The target is a Halobacterial output domain-containing protein, and the sequence used may be a single domain of it.

Target sequence: MAKANTSYDGGGPDDTFRRATEAVKRRGGDALRVVFRYDPNGVDVRYVDERRLEEDLLPRIHQLRERALELGDATEDTEVDAHGDVETLLAVHEDAAVLFLLVTPDEGLVAVHDRTDEPFDGDLL

Starting binder, a 66-residue minibinder: MDREEIEEYIKERLKGVTVSNKSILRAILYIIAQLVLKEFAKDSDDYMEIKSIVSEILEEIIEALQ

Here is the predicted structure of the unmutated complex.
Amino acid sequence: MAKANTSYDGGGPDDTFRRATEAVKRRGGDALRVVFRYDPNGVDVRYVDERRLEEDLLPRIHQLRERALELGDATEDTEVDAHGDVETLLAVHEDAAVLFLLVTPDEGLVAVHDRTDEPFDGDLL
Amino acid sequence: MDREEIEEYIKERLKGVTVSNKSILRAILYIIAQLVLKEFAKDSDDYMEIKSIVSEILEEIIEALQ
Repeated sequence: MAKANTSYDGGGPDDTFRRATEAVKRRGGDALRVVFRYDPNGVDVRYVDERRLEEDLLPRIHQLRERALELGDATEDTEVDAHGDVETLLAVHEDAAVLFLLVTPDEGLVAVHDRTDEPFDGDLL
Repeated sequence: MDREEIEEYIKERLKGVTVSNKSILRAILYIIAQLVLKEFAKDSDDYMEIKSIVSEILEEIIEALQ
């Protein structure tokens, strides 16, 4: 009873994504707009900045999911992730910075940051 | 006003989306409500009626996911 139930209580993959979400939230601060987990079946939205809700939120999330899956396929084909390491990619745009955490070839975490309110933009952009 | 048409619009917007908690669900449903009002409320007379229909549908969604 105790050993089997204890081994399932908090060490699973969901705990990994929960901790990654918390780390991303600390790093992004007030600039963070949305965090979601993705896989081939869809998305799991983990954080939204309710102060900056935009009508294109869901379409943007789906577009970023498709982009993340494309990136995952590309890294798998090059054998870059032979050890199962998490790959981190940052795409910086004029208005936003998007962090991709590629956990497996087809699942990971995406974080979108607003550049107008954070250090990226305050330096010179 | 055709409630079924509004329900189908909302259903399509939620396809493939799950959320980790109730606060996020409400944020997403708020966005969808705004989209429904833009799509279906053609004048001020329709606005309150559509808002009522949307509110009923969204409450049903929240209850179904509990």

Every structure described here was computed, not measured, and each effect on binding is likewise a computational judgement, drawn from how favourably a structure-prediction model rated the interface.

The first variant carried one edit to the starting design, Thr18Arg, in the binder's first strand. In this variant the bond with the target was predicted to be stronger than in the parent, the term used throughout for the best design so far. Thr18 had paired through its backbone with the target's Val43 and Val45, and its side chain had also hydrogen-bonded to the backbone of Val43. Arg18 kept the backbone pairing, gave up the side-chain hydrogen bond and formed a salt bridge with the target's Asp39. The gain probably reflects the attraction between a positive side chain and an acidic residue. Arg18 was carried forward.

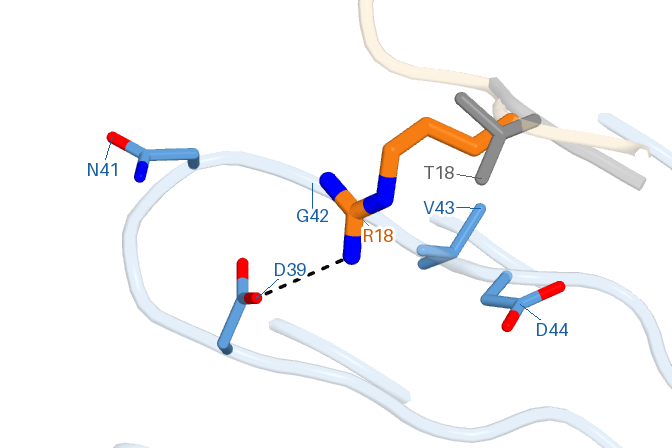
Close-up of Thr18Arg, with the old side chain in gray, the new one in orange and target residues, including Asp39, Val43 and Asp44, in blue. The close-ups each come from a single predicted structure, whose polar contacts are dashed; the text goes by what most predictions agree on, which may be fewer bonds.

The next edit was Ile31Val, in the binder's second helix. Following it, the complex with the target was predicted to be more stable. Ile31 had rested against the target's Leu53, Glu55 and Leu57, and Val31 touched the same three residues. The listed contacts therefore do not explain the gain; they show only that the smaller aliphatic side chain still reached all of its neighbours. Val31 joined Arg18 in the parent.

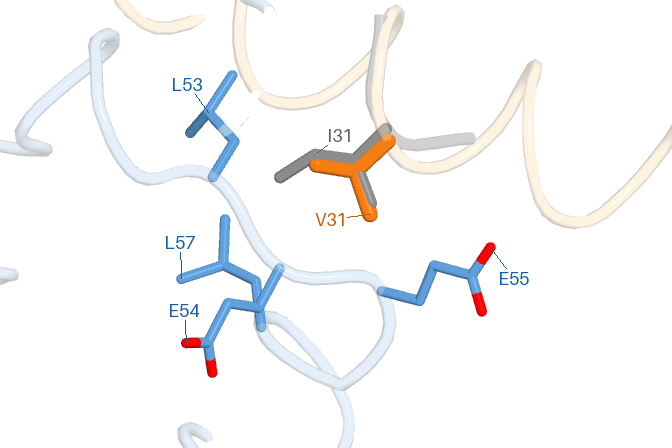
Close-up of Ile31Val, with the target's Leu53, Glu54, Glu55 and Leu57.

Three edits were then made together: Arg13Gln in the first helix, and Tyr30Arg and Gln34Leu in the second. For this combination, binding to the target was predicted to hold steady, and the parent was kept. Arg13 had made only slight contact with the target's Leu58, whereas the backbone of Gln13 hydrogen-bonded to His62. Tyr30 had lain against Leu53; Arg30 kept that contact and added a salt bridge with Glu50. Leu34 settled against Glu55, which Gln34 had only grazed. New contacts also appeared between the binder's Ala27 and the target's Val48, and between Leu35 and Pro59. Why these additions brought no net gain is not clear from the contacts, and the three edits cannot be judged separately here.

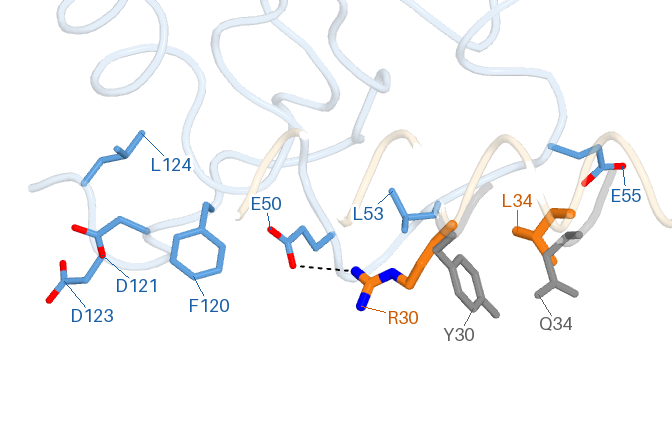
Close-up of Tyr30Arg and Gln34Leu, with target residues including Glu50, Leu53 and Glu55.

The following variant carried Ile28Trp, in the middle of the second helix. Its binding to the target probably deteriorated, and by a large margin, according to the prediction. Ile28 had nestled against the target's Val45 and Leu58. With Trp28 the model gave no placement on the target that could be trusted, so no new contacts can be described. A likely reason is size: the bulky indole may not have fitted where isoleucine had. The parent kept Ile28.

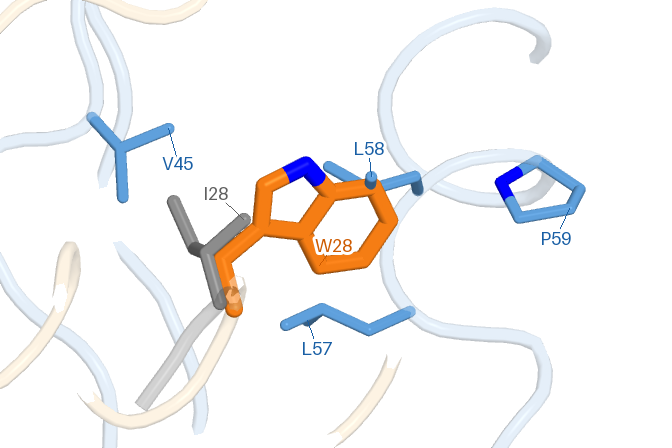
Close-up of Ile28Trp, laid onto the earlier design's pose, with the target's Val45, Leu57, Leu58 and Pro59.

Met1Asn, in the loop at the start of the chain, was combined with Ala27Leu and Ile28Val in the second helix. Under this variant, interaction with the target was predicted to be disfavoured, and none of the three edits was retained. Residue 1 had no lasting contact with the target before or after. Leu27 kept Ala27's contacts with Glu50 and Leu53 and reached Val48 as well, while Val28 kept Leu58 but lost Val45. Elsewhere, the binder's Ile24 gained the target's Tyr47, and Ser23 lost its hydrogen bond to Glu50. The shorter reach of Val28 may have contributed, though this combination alone could not show it.

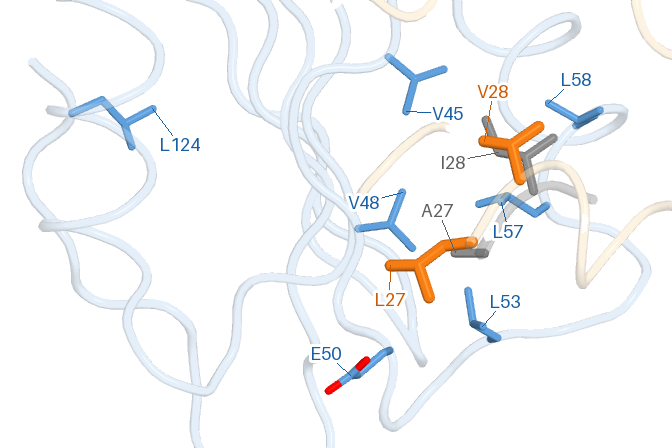
Close-up of Ala27Leu and Ile28Val, with target residues including Val45, Val48, Glu50, Leu53 and Leu58.

Ile28Val was next made alone. In this variant the bond with the target was predicted to be far weaker than in the parent, which again kept isoleucine. Val28 still touched the target's Leu58 but no longer met Val45. The removal of one methylene group, and with it some greasy contact, is a plausible cause. The contrast with Ile31Val is instructive: the same exchange, three residues further along the same helix, had cost no contacts.

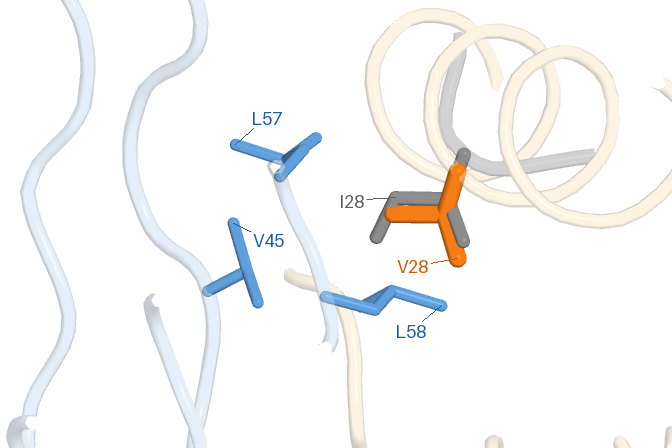
Close-up of Ile28Val, with the target's Val45, Leu57 and Leu58.

Arg26Trp lay on the second helix, at a position without lasting contact with the target. Following this edit, the complex was predicted to be less stable, and Arg26 stayed in the parent. Trp26 made no lasting contact either. The backbone of the binder's Arg13 gained a hydrogen bond to the target's His62, and Leu35 gained contact with Pro59, so the listed contacts give no reason for the loss.

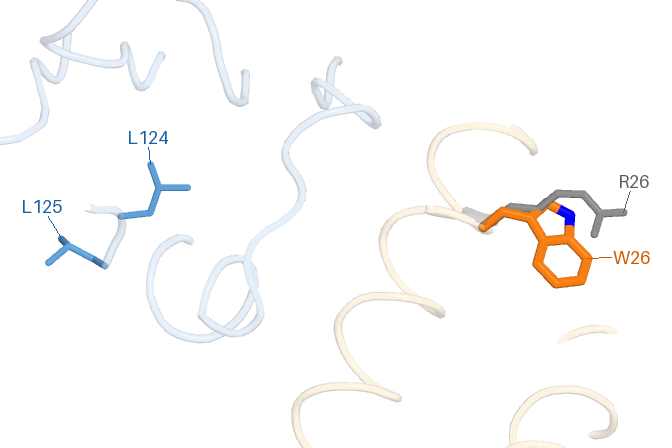
Close-up of Arg26Trp, with the target's Leu124 and Leu125.

Arg13Gln, already seen in combination, was then tested by itself. For this edit, binding to the target was predicted to be lower, and Arg13 remained. Arg13 had only grazed the target's Leu58, while the backbone of Gln13 hydrogen-bonded to His62. An added hydrogen bond would not ordinarily be expected to weaken binding, so the contacts leave the result unexplained.

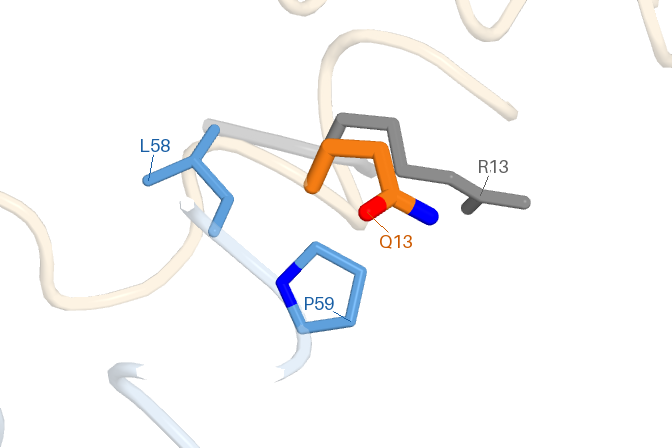
Close-up of Arg13Gln, with the target's Leu58 and Pro59.

Position 26 was revisited with Arg26Met. For this variant, binding to the target probably deteriorated, again by prediction, and the parent was unchanged. Like arginine and tryptophan, Met26 had no lasting contact with the target, and the backbone of Arg13 once more gained a hydrogen bond to His62. Both replacements removed a positive charge and put a largely hydrophobic side chain in its place, which may matter, but no contact demonstrates it.

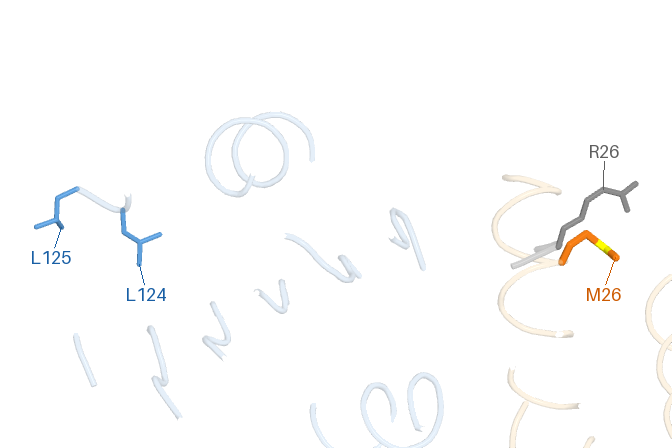
Close-up of Arg26Met, with the target's Leu124 and Leu125.

Ser23Glu changed a residue near the start of the second helix. Under this variant, interaction with the target was predicted to be essentially unaffected, and the parent kept serine. Ser23 had hydrogen-bonded to the target's Glu50; Glu23 instead brought a second negative charge close to it. Like charges repel, so a penalty might have been expected. Its absence suggests that the side chain at this position had little influence.

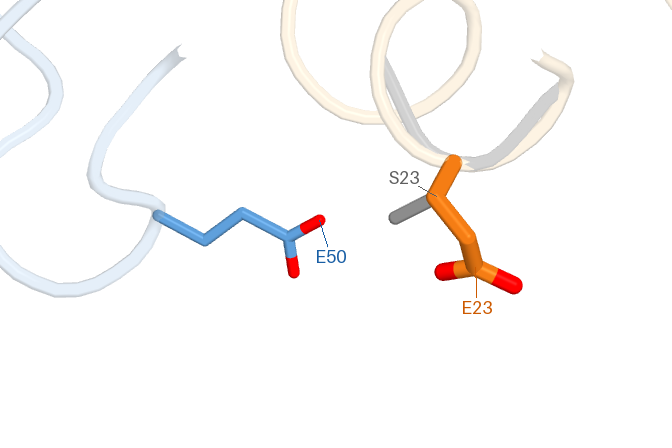
Close-up of Ser23Glu, with the target's Glu50.

The same position was then emptied by Ser23Gly. In this variant the bond with the target was predicted to be about as strong as in the parent, which did not change. Glycine has no side chain with which to replace serine's hydrogen bond, and only slight contact with the target's Glu50 remained. Together with Ser23Glu, this implies that the hydrogen bond contributed little to the predicted binding.

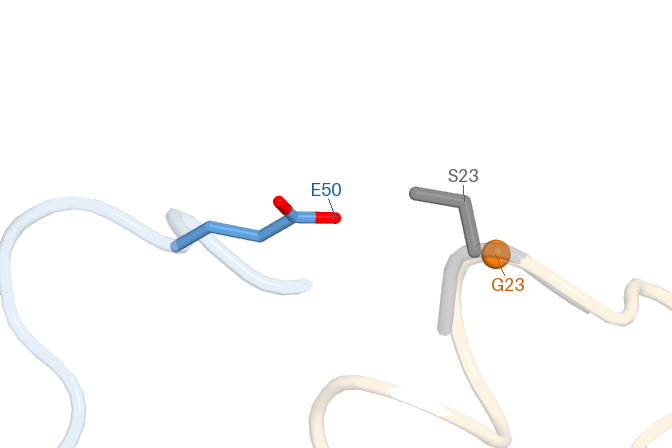
Close-up of Ser23Gly, with the target's Glu50.

Ile28Val and Tyr30Arg were next combined on the second helix. Following these edits, the complex with the target was predicted to be less stable, and neither was kept. Val28 once more retained the target's Leu58 and lost Val45. Arg30 held on to Leu53, as Tyr30 had, and formed a salt bridge with Glu50. The salt bridge evidently did not make up for whatever the pair of edits cost, and the lost contact at position 28 is the likelier source of that cost, given the result for Ile28Val alone.

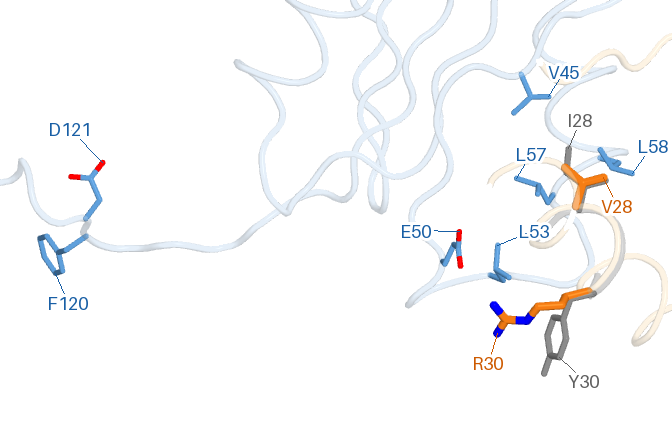
Close-up of Ile28Val and Tyr30Arg, with target residues including Val45, Glu50, Leu53 and Leu58.

Another pair joined Arg13Gln to Ile24Val, the latter near the start of the second helix. For this pair, binding to the target was predicted to be steady, and the parent stood. Gln13 made only slight contact with the target's Leu58 and His62. Ile24 had lain against Val45 and Arg46; Val24 kept Val45 and exchanged Arg46 for Tyr47. Since Arg13Gln alone had been unfavourable, Ile24Val may have offset it, but Ile24Val was not tested alone.

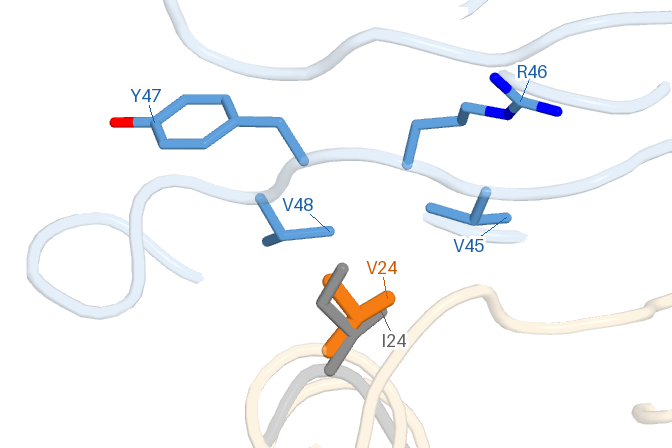
Close-up of Ile24Val, with the target's Val45, Arg46, Tyr47 and Val48.

Ala27Leu and Tyr30Arg were then made together, with Ile28 left in place. For this variant, binding to the target probably improved, according to the prediction. Leu27 kept the target's Glu50 and Leu53 and extended to Val48. Arg30 retained Leu53 and added both contact and a salt bridge with Glu50. The binder's Ile24 also gained Tyr47, while Ser23 lost its hydrogen bond to Glu50. More greasy surface at 27 and an opposite charge at 30 both suit these neighbours, but the variant does not separate their contributions. Both edits entered the parent, alongside Arg18 and Val31.

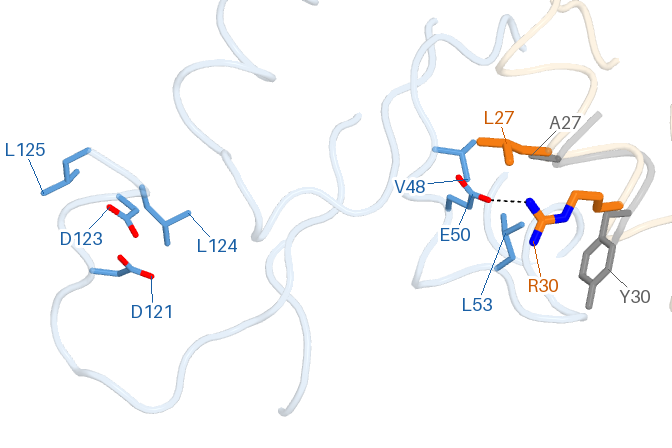
Close-up of Ala27Leu and Tyr30Arg, with target residues including Val48, Glu50 and Leu53.

On this new parent, Tyr9Val and Arg13Gln in the first helix were combined with Ser20Ala in the loop after the first strand. Under this variant, interaction with the target was predicted to be disfavoured, and the parent was retained. Residue 9 had no lasting contact in either form, and position 13 only grazed the target's Leu58 throughout. Ser20 had made slight contact with Asp44, whereas Ala20 paired through its backbone with Val45. Meanwhile Ile24 lost Tyr47 and Ile28 lost Val45. Those two lost hydrophobic contacts may underlie the result, but no single edit can be blamed.

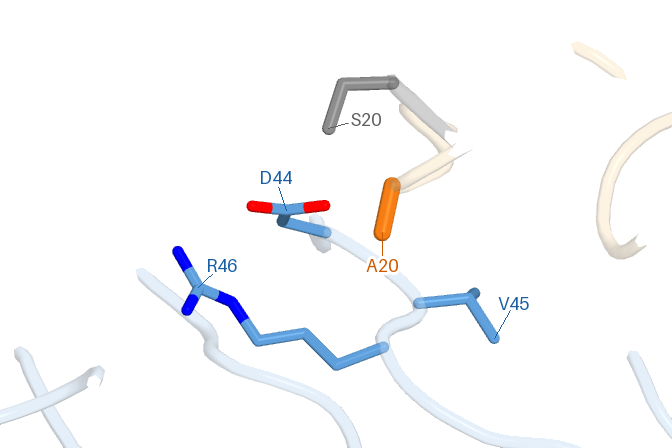
Close-up of Ser20Ala, with the target's Asp44, Val45 and Arg46.

Asn21Ser altered the same loop. In this variant the bond with the target was predicted to be weaker than in the parent, so Asn21 was kept. Neither asparagine nor serine had lasting contact with the target. The only listed change was that the binder's Ile24 lost the target's Tyr47, which is thin evidence for a cause.

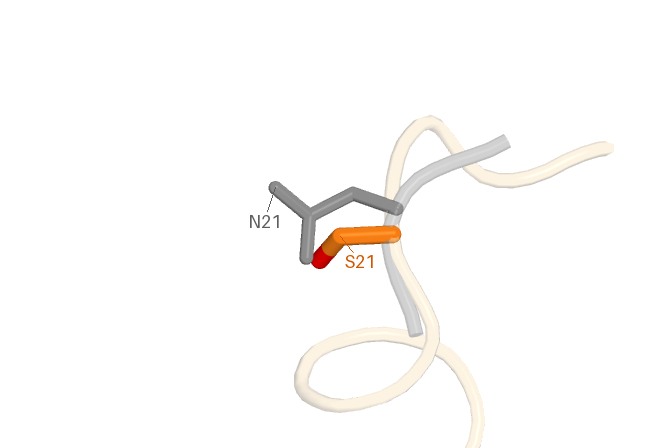
Close-up of Asn21Ser, where no target residue lies close enough to be drawn.

Arg13Gln and Ser20Ala returned, this time with Leu65Tyr near the end of the third helix. Following these edits, the complex with the target was predicted to be more stable. Gln13 still only grazed the target's Leu58, and residue 65 had no lasting contact before or after. The backbone of Ala20 hydrogen-bonded to Asp44 and Val45, and the residue also lay against Arg46. Against this, Arg18 lost its salt bridge with Asp39, Leu27 lost Val48 and Ile28 lost Val45. The firmer backbone pairing at 20 may have helped. The preceding combination with Arg13Gln and Ser20Ala had differed only in carrying Tyr9Val instead of Leu65Tyr, so the contrast lies in those two edits, neither of which touched the target. All three edits were carried forward.

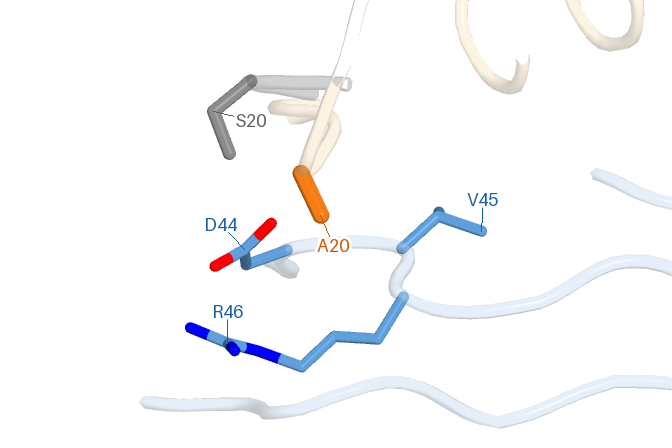
Close-up of Ser20Ala, made alongside Arg13Gln and Leu65Tyr, with the target's Asp44, Val45 and Arg46.

Arg18Asn and Val19Arg then changed neighbouring residues in the first strand. For this pair, binding to the target was predicted to be lower, and the parent kept Arg18 and Val19. Arg18 had paired through its backbone with the target's Val43 and Val45 and lain against Asp44. Asn18 kept only the pairing with Val43, though its side chain hydrogen-bonded to the backbone of Asn41. Arg19 took up backbone pairing with Val43 and Val45 and met Asp44. Elsewhere, Lys15, Leu27 and Ile28 gained contacts, but Val17 lost Leu58 and Ala20 lost its backbone hydrogen bonds to Asp44 and Val45. The disturbed strand pairing is a reasonable explanation, shared between the two edits.

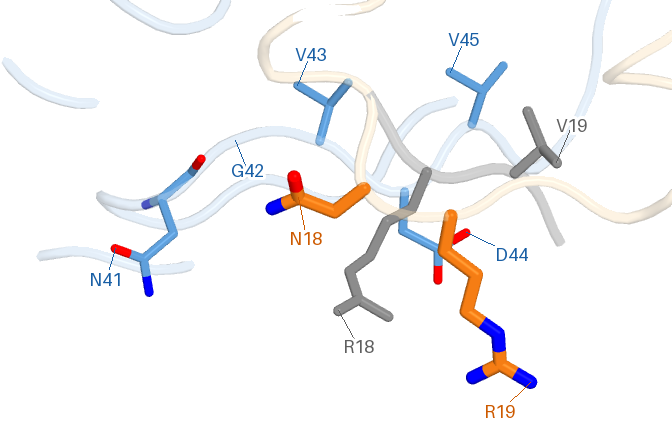
Close-up of Arg18Asn and Val19Arg, with target residues including Asn41, Val43, Asp44 and Val45.

Gln34Leu was also made alone, on the second helix. For this variant, binding to the target probably deteriorated, by prediction, and Gln34 remained. Both glutamine and leucine only grazed the target's Glu55. Arg18 regained its salt bridge with Asp39, while Ala20 lost its backbone hydrogen bond to Asp44. A greasy side chain beside a charged glutamate had little to gain, which may be part of the reason.

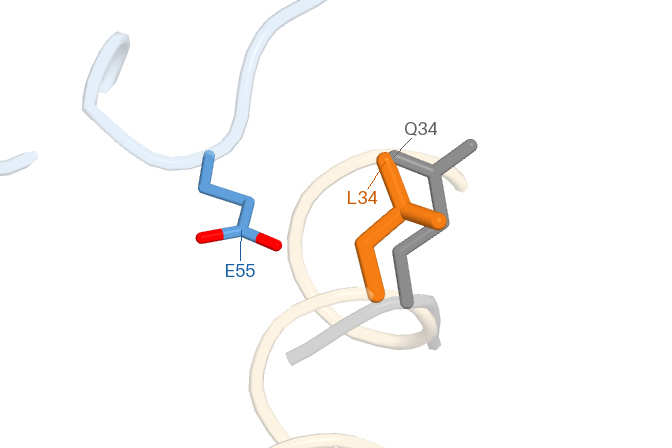
Close-up of Gln34Leu, with the target's Glu55.

The best design overall was therefore the one that combined Arg13Gln, Ser20Ala and Leu65Tyr with the earlier Thr18Arg, Ala27Leu, Tyr30Arg and Ile31Val. Its binding was predicted to be far stronger than that of the starting design.

Final binder: MDREEIEEYIKEQLKGVRVANKSILRLILRVIAQLVLKEFAKDSDDYMEIKSIVSEILEEIIEAYQ

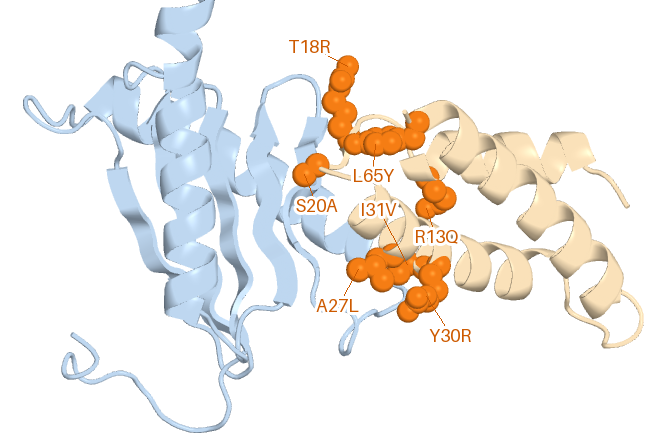
The whole final complex, with the target in pale blue, the binder in pale orange and the side chains that differ from the start as orange spheres.

Taken together, the predictions favoured a binder that met this target in two ways. The first was backbone pairing, from Gly16, Arg18 and Ala20, with the target's strand around Val43 to Val45. Arginine at 18 was favoured over threonine, although its salt bridge with Asp39 came and went. Alanine at 20 appeared in one better and one worse combination, so its own value remains uncertain.

The second was a hydrophobic face on the second helix. Position 28 was the most sensitive: it called for isoleucine, since tryptophan and valine were each far worse alone, and both combinations containing valine were also worse. Valine was favoured at 31. Leucine at 27 and arginine at 30, the latter beside Glu50, were favoured together when Ile28 was intact, but their separate worth is unknown. Ile24, Ile32 and Leu35 supplied further aliphatic contact, and Lys38 a salt bridge with Glu55; of these, only Ile24 was varied, and valine there was tolerated alongside Arg13Gln.

Position 23 could apparently be varied freely, at least in the earlier parent. The predictions advised against large or shortened side chains at 28, against replacing Arg26 with tryptophan or methionine, and against Asn21Ser and Gln34Leu as single edits. Several of these positions had little or no contact with the target, a reminder that a residue away from the interface cannot be assumed to be free to change.